# Side-chain changes in a minibinder for a staphylococcal AraC effector-binding domain

Target, an AraC effector-binding domain-containing protein from Staphylococcus: MNYRVEEKVSFIVSGYIREYASGQEAQENIYRFWLDFNEYNNGQYLMGLKNNQLDGLVGLCIPRQSGAMDYLIGVSVNKAINGCETIELPVTKYIVFDAVGKMPESIHRAMKEIHQQVLPKLDITLKNAPFFELYHSGDTEDDNYVTELWFPIE

Starting binder, 66 residues: SSSAAKAALMFIIYYLISKEFYKELSELLKSGDLEKLEEVLEKLDKKVDEKYEEFLEKIEKAKEEQ

Predicted complex (target, then binder):
């Protein structure tokens, strides 16, 4: 599996956020959040406002020490979008994986390979910090479509 | 489309379920017991698939009741 390490300066992501009291609540509701988001062409709107810090639509998982998890659907921007919530991501390194193919199978396959073959061979430590999916523009039904999976590392 | 919804659901399910197995996976990696490691990863994979299908069924049922 292909991966890269990227050192990112701090940047901001603006979009729509939902707060979940637990990982179980997030699992029960994240699909509905995406459907609601898509119903009003919010993706097209946000993509028209993004900068070049991240090239796509961001699904941002924000774990809390309490076990709660917030989720933000947004884009990287130079300036907070009026009417949106904005999260600042700190300076950190990320390990970035390419999930190739149609979703959700590409995601399942990539996560399996990450846990089975990549993480055991790498001497890296994942941070308990926001991590995300990055969805490029383009045809999601293309067998060569790439979703990026970004994990903060020490 | 619903592609991102399915992807996000799979992503978060896998992430959260995998945490239940981190201690056992870490121990098996240290010992080098590759057969047990593969067995545990298959259990993880099966649990992810079952949970994902469970949530999709709930979502489809909720749509029919609207």
């Amino acid at each position: 599996m292909n991966y890269r390490v990227e050192e990112k300066v701090s940047f901001i992501v603006s979009g729509y956020i939902r707060e979940y009291a637990s990982g179980q609540e997030a699992q029960e509701n994240i699909y509905r959040f995406w459907l609601d988001f898509n119903e009003y062409n919010n993706g097209q709107y946000l993509m028209g406002l993004k900068n070049n810090q991240l090239d796509g639509l961001v699904g941002l998982c924000i774990p809390r020490q309490s076990g709660a998890m917030d989720y933000l659907i947004g884009v990287s921007v130079n300036k907070a979008i009026n009417g949106c919530e904005t999260i600042e991501l700190p300076v950190t390194k990320y390990i970035v994986f390419d999930a190739v193919g149609k979703m959700p199978e590409s995601i399942h396959r990539a996560m399996k390979e990450i846990h089975q073959q990549v993480l055991p061979k790498l001497d890296i430590t994942l941070k308990n910090a926001p991590f995300f999916e990055l969805y490029h523009s383009g045809d999601t039904e293309d067998d060569n479509y790439v979703t990026e999976l970004w994990f903060p590392i020490e | 489309s619903s592609s991102a919804a399915k992807a996000a659901l799979m992503f978060i399910i896998y992430y959260l379920i995998s945490k239940e197995f981190y201690k056992e996976l870490s121990e098996l990696l240290k010992s080098g017991d590759l057969e047990k490691l593969e067995e545990v990863l298959e259990k993880l994979d099966k649990k992810v698939d079952e949970k994902y299908e469970e949530f999709l069924e709930k979502i489809e049922k909720a749509k029919e009741e609207q």

The binder has two helices. Helix 1 lies between a target helix bearing Q27, Y31 and W34 and another bearing I107, H108 and M111, above strand residues F131, E133 and F151. Helix 2 adds contacts along the edges.

All structures and outcomes here are model predictions, not experimental results. Each candidate is compared with the template, the best design up to that point.

## A7G and L16F

The changes are A to G at position 7, against target M103, I107 and Y135, and L to F at position 16, against target G23 and Q27. The pair is predicted to be advantageous and becomes the template. F16 additionally reaches target M69, while G7 only grazes its neighbors and binder A8 gains a backbone hydrogen bond to target Y135. A closer fit at either position could be responsible.

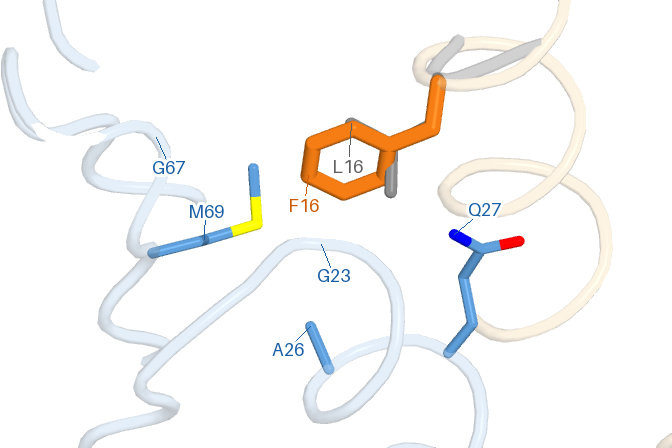
L16F near target G23, Q27 and M69, with the old side chain gray, the new one orange and target residues blue. Only one of the repeated predictions is pictured each time, with dashes for its possible hydrogen bonds; the text counts only contacts that most of the models share.

## K6A and F11Y

K to A at position 6, beside target Y31 and P104, accompanies F to Y at position 11, nested among target C61, I107, M111, F131, E133, L149 and F151. The predicted effect is strongly negative. A6 retains only P104. Y11 hydrogen-bonds to the backbone of target F132 and W150 but loses I107, and the binder moves. The pocket may lack room for a hydroxyl, though K6A could contribute.

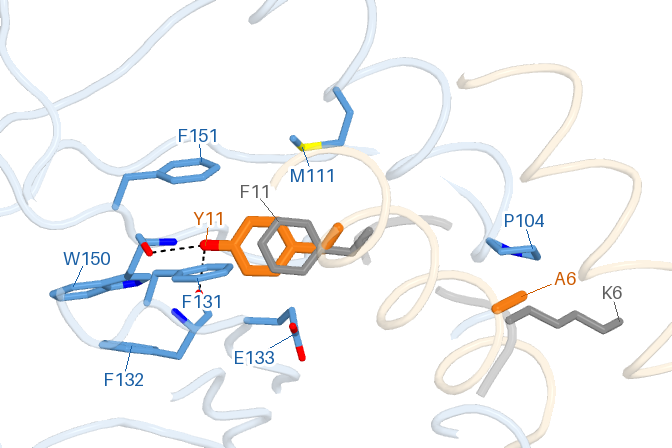
F11Y and K6A with target P104, M111, F131, F132 and W150.

## F11D

F to D at position 11 replaces the same pocket ring, this time alone. It is predicted to be severely damaging. D11 touches only target F131 and E133, and the binder repositions. The likely costs are lost hydrophobic contact and a negative charge next to E133.

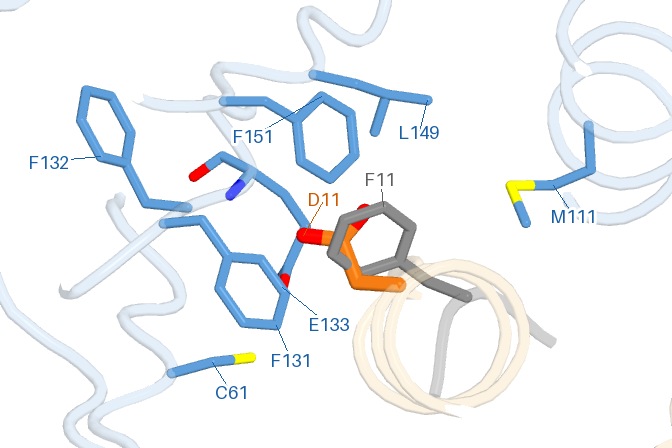
F11D among target M111, F131, E133 and F151.

## F11V and F16S

F to V at position 11 alters the pocket residue, and F to S at position 16 removes the ring against target G23, Q27 and M69. This candidate is a poorer predicted binder. V11 reaches only target E133, and S16 just hydrogen-bonds to Q27. Both probably leave nonpolar surface uncovered.

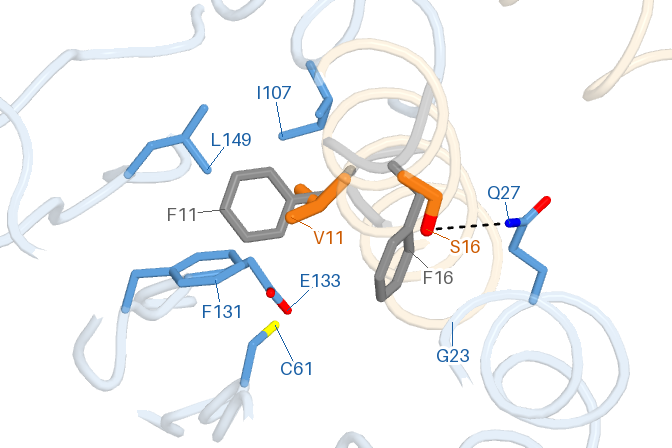
F11V and F16S with target G23, Q27, F131 and E133.

## S1V, S2E, Y15M and K58M

The changes are S to V at position 1, S to E at 2, Y to M at 15 and K to M at 58. Only Y15 has firm contacts beforehand, with target M69 and F131. The set is computed to be highly unfavorable. Yet V1 meets target N38, E2 hydrogen-bonds to target Y31, and M15 touches target M111, F131 and F151, with only M58 unengaged. These contacts do not explain the decline.

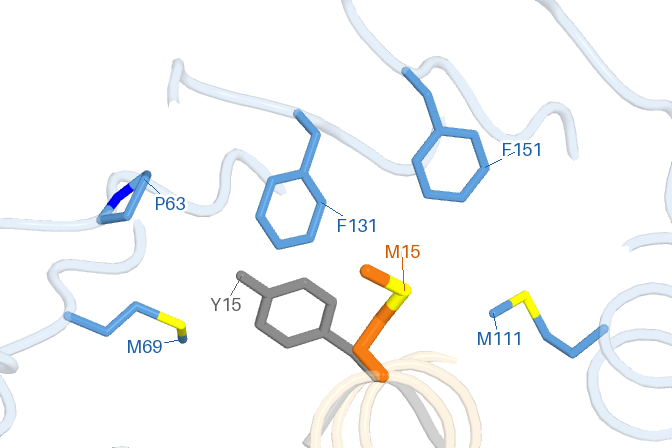
Y15M near target M69, M111, F131 and F151.

## S3Y, L9F, Y15L and L29M

S to Y at position 3 replaces a hydrogen-bond partner of target T140 and E141. With it come L to F at 9 (against target I30 and Y31), Y to L at 15 (target M69 and F131) and L to M at 29 (target L119 and P120). The combination is predicted to be strongly deleterious. The binder is displaced: Y3 trades its hydrogen bonds for contact with target L57, F9 and L15 disengage, and M29 keeps only P120. The losses probably add up.

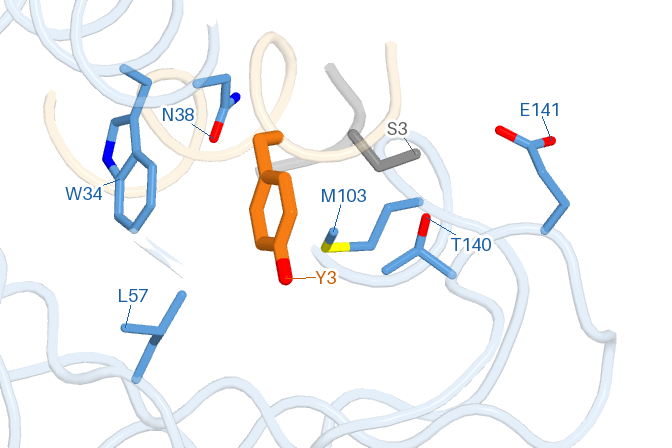
S3Y with target L57, T140 and E141.

## A5V

A to V at position 5 enlarges a residue resting on target Y31 and W34. The change is predicted to be beneficial and joins the template. V5 keeps both aromatic neighbors and adds target L35, suggesting that this hydrophobic patch has room for more than a methyl group.

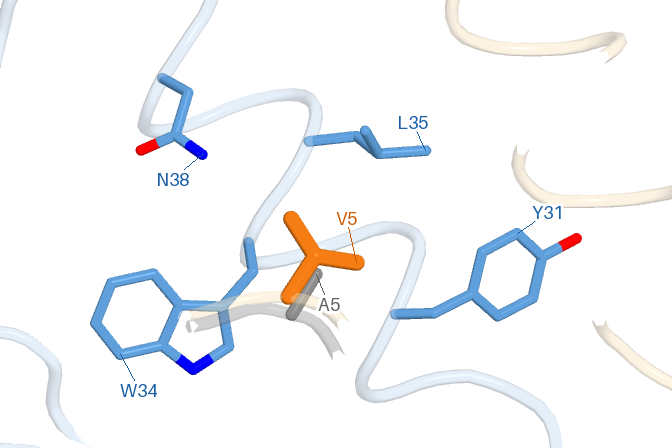
A5V beside target Y31, W34 and L35.

## V5L, F16Y, E38Y and F55W

V to L at position 5 (against target Y31, W34 and L35) comes with F to Y at 16 (target G23, Q27 and M69), E to Y at 38 (polar bonds to target K112 and Q116) and F to W at 55 (target E28 and Y31). The predicted effect is negative. L5 finds no new partner, Y16 loses Q27, and W55 exchanges Y31 for Q27. Y38 forfeits the salt bridge and hydrogen bond, one plausible cost among several.

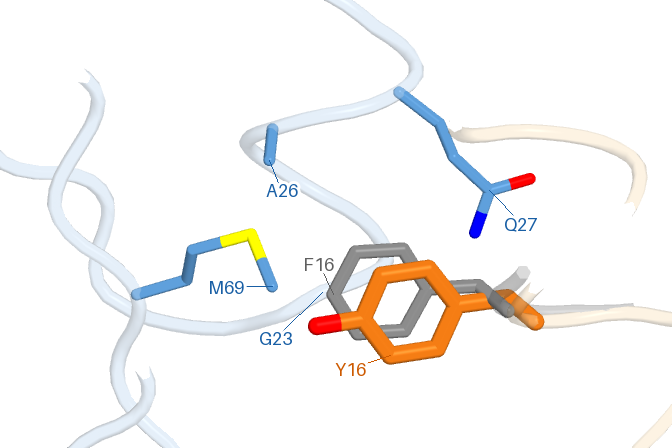
F16Y near target G23, Q27 and M69.

## Y14L and Q66M

Y to L at position 14 replaces a ring spanning target H108, M111, K112 and H115. Q to M at position 66 replaces an amide hydrogen-bonded to target E39 and the L35 backbone. The result is a much poorer predicted binder. L14 retains only M111, and M66 only nonpolar contact with L35. Leucine seems too small for this surface, but the missing hydrogen bonds may also matter.

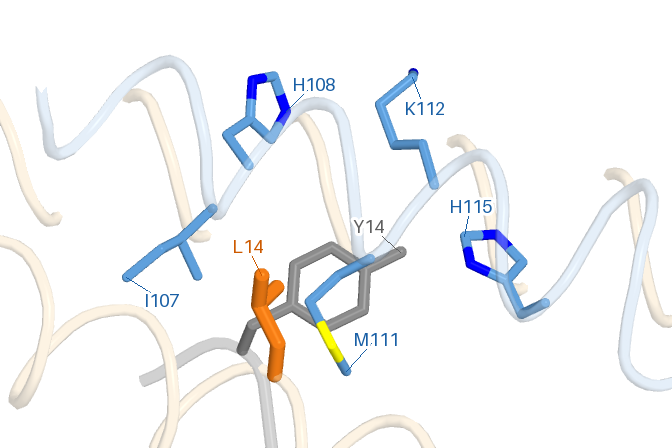
Y14L with target H108, M111, K112 and H115.

## Y15F

Y to F at position 15 removes the hydroxyl from a ring touching target F131. It is predicted to be neutral, and the template stands. F15 preserves the contact, so the hydroxyl appears dispensable.

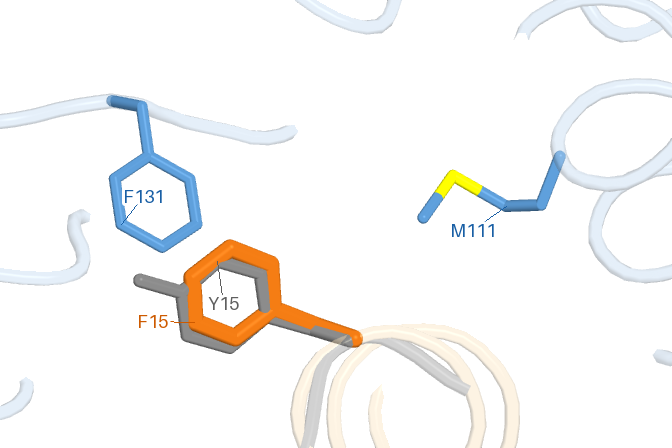
Y15F near target M111 and F131.

## I59V

I to V at position 59 shortens a helix 2 residue leaning on target Y31. This is computed to be unfavorable. V59 still touches Y31, but binder F55 no longer does, and binder K51 loses its salt bridge to target E28. The extra carbon may help seat this end of helix 2.

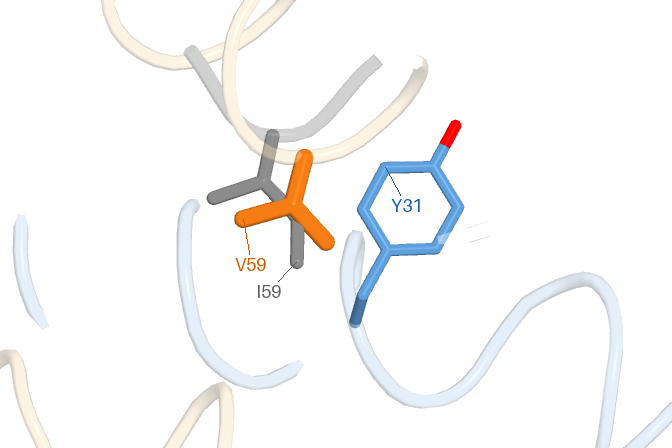
I59V beside target Y31.

## S3N

S to N at position 3 changes the residue hydrogen-bonded to target T140 and E141. It is predicted to be tolerated, without gain, and is not adopted. N3 makes the same bonds, so either small polar group seems to suit this loop.

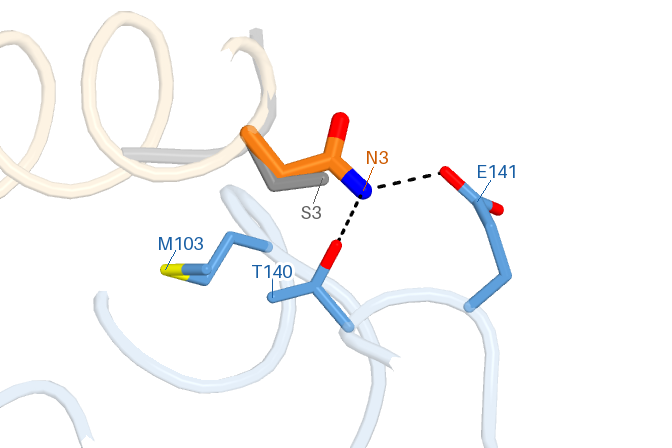
S3N with target M103, T140 and E141.

## K6V, Y14I, D45Q and A62E

The changes are K to V at position 6 (against target P104), Y to I at 14 (target H108, M111, K112 and H115), D to Q at 45 (polar bonds to target H108 and K112) and A to E at 62 (grazing target R32 and L35). Together they are predicted to be very damaging. V6 adds target M103, but I14 loses K112 and H115, Q45 loses both polar bonds, and E62 finds no partner. A smaller residue 14 is again a suspect, though not an isolated one.

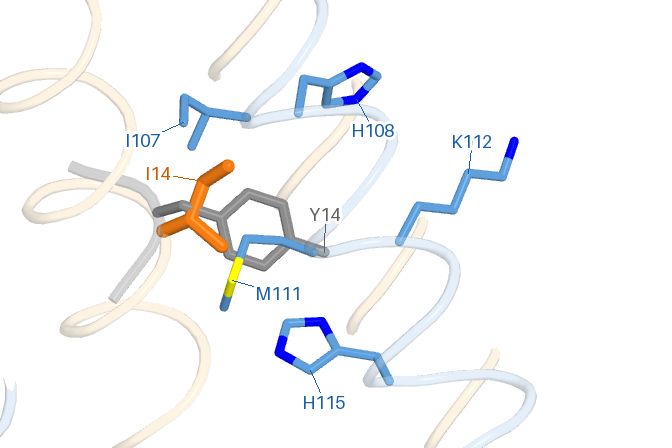
Y14I with target H108, M111, K112 and H115.

## A4I, Y15F, L29A and L37H

This candidate combines A to I at position 4 (against target W34 and Y135), Y to F at 15 (target F131), L to A at 29 (target P120) and L to H at 37 (no stable contact). It is computed to be favorable, and all four changes enter the template. I4 adds target T140, F15 and A29 keep their partners, and H37 brushes target H115, Q116 and P120. Since Y15F alone is neutral, the gain probably involves the others, perhaps through fuller packing at position 4.

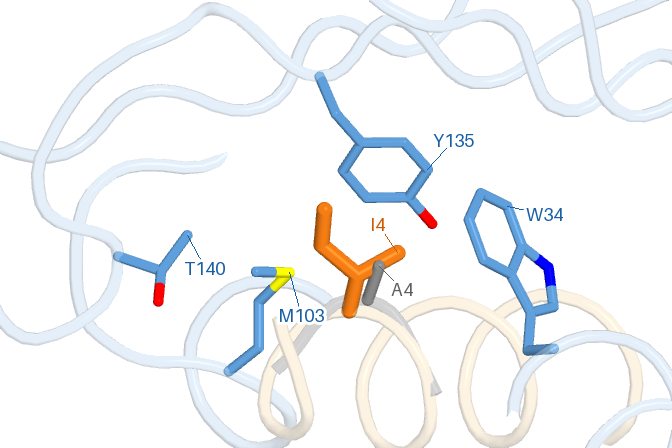
A4I among target W34, M103, Y135 and T140.

## G7P, I17K, F55Y and A62I

G to P at position 7, I to K at 17 and A to I at 62 replace residues that only skim the target, while F to Y at 55 alters a ring against target E28 and Y31. The predicted effect is sharply negative. P7 touches target P104 and I107, K17 is unengaged, Y55 moves to P104, and I62 meets target Y31 and L35. The binder shifts, and its I4 leaves target W34. Proline may distort helix 1, but is not tested alone.

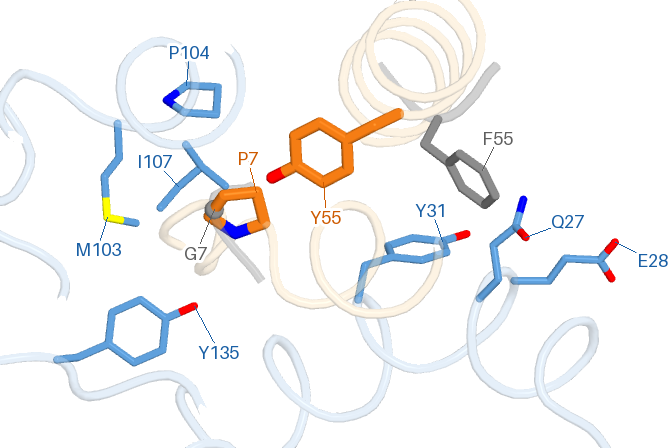
G7P and F55Y with target E28, Y31, P104 and I107.

## S3N on the current template

S to N at position 3 now replaces a serine bonded only to target E141. The change is predicted to be neutral and is left out. N3 adds hydrogen bonds to target T140 and contact with target M103, which evidently bring no net gain.

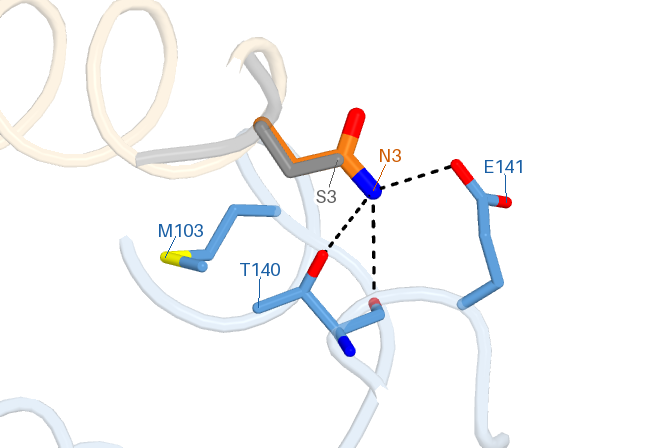
S3N beside target M103, T140 and E141.

## Y22F, D45E, D49H and K58R

Y to F at position 22 (grazing target L119) accompanies D to E at 45 and D to H at 49 (both hydrogen-bonded to target H108), and K to R at 58 (against target Y31). The set is predicted to be tolerated, with no improvement, so the template stays. F22 and H49 disengage, E45 keeps H108 and touches target K112, and R58 adds a salt bridge to target E28. Gains and losses may cancel.

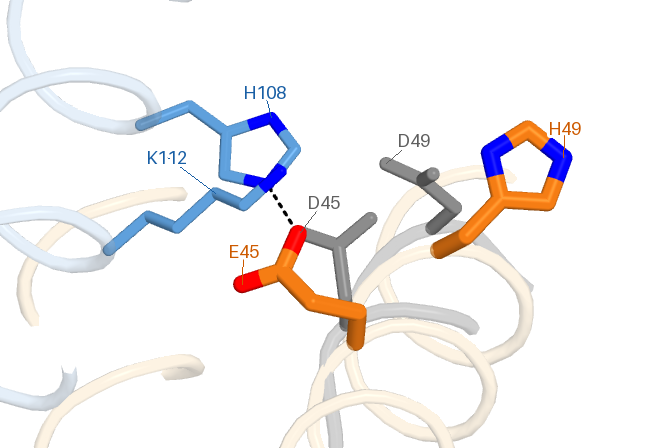
D45E and D49H near target H108 and K112.

## The resulting design

The best design carries A4I, A5V, G in place of A7, Y15F, L16F, L29A and L37H. It is a far better predicted binder than the start, with a confidently modelled interface.

Final sequence: SSSIVKGALMFIIYFFISKEFYKELSELAKSGDLEKHEEVLEKLDKKVDEKYEEFLEKIEKAKEEQ

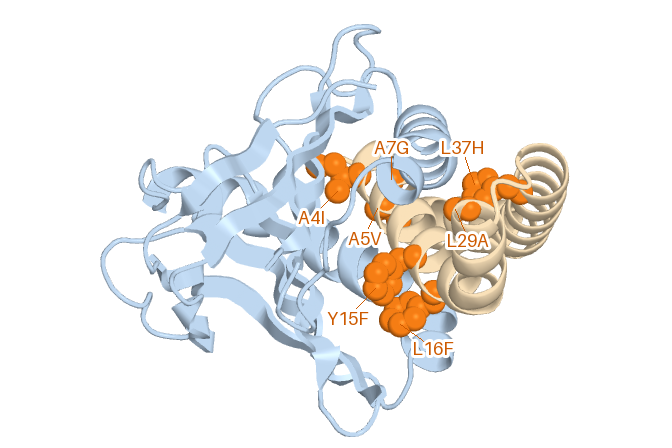
The final complex, with the target pale blue, the binder pale orange and side chains that differ from the start as orange spheres.

## What this target wants

The predictions favor a hydrophobic helix 1 anchored by F11 in the pocket of target I107, M111, F131, L149 and F151. They favor a broad ring at binder position 14 across target H108 to H115, F or Y at 15 against target F131, and F at 16 toward target M69. Near target W34, V at position 5 helps on its own, while I at 4 and G at 7 have support only in combination.

At the edges, the predictions accept S or N at binder position 3 and prefer I to V at 59 against target Y31. The favored design also retains acidic helix 2 residues facing target H108, K112 and Q116.

The clearest thing to avoid is an acid at position 11, beside target E133. Evidence from combined changes also argues against Y or V there, aliphatic residues at 14 or 15, S or Y at 16, and proline at 7.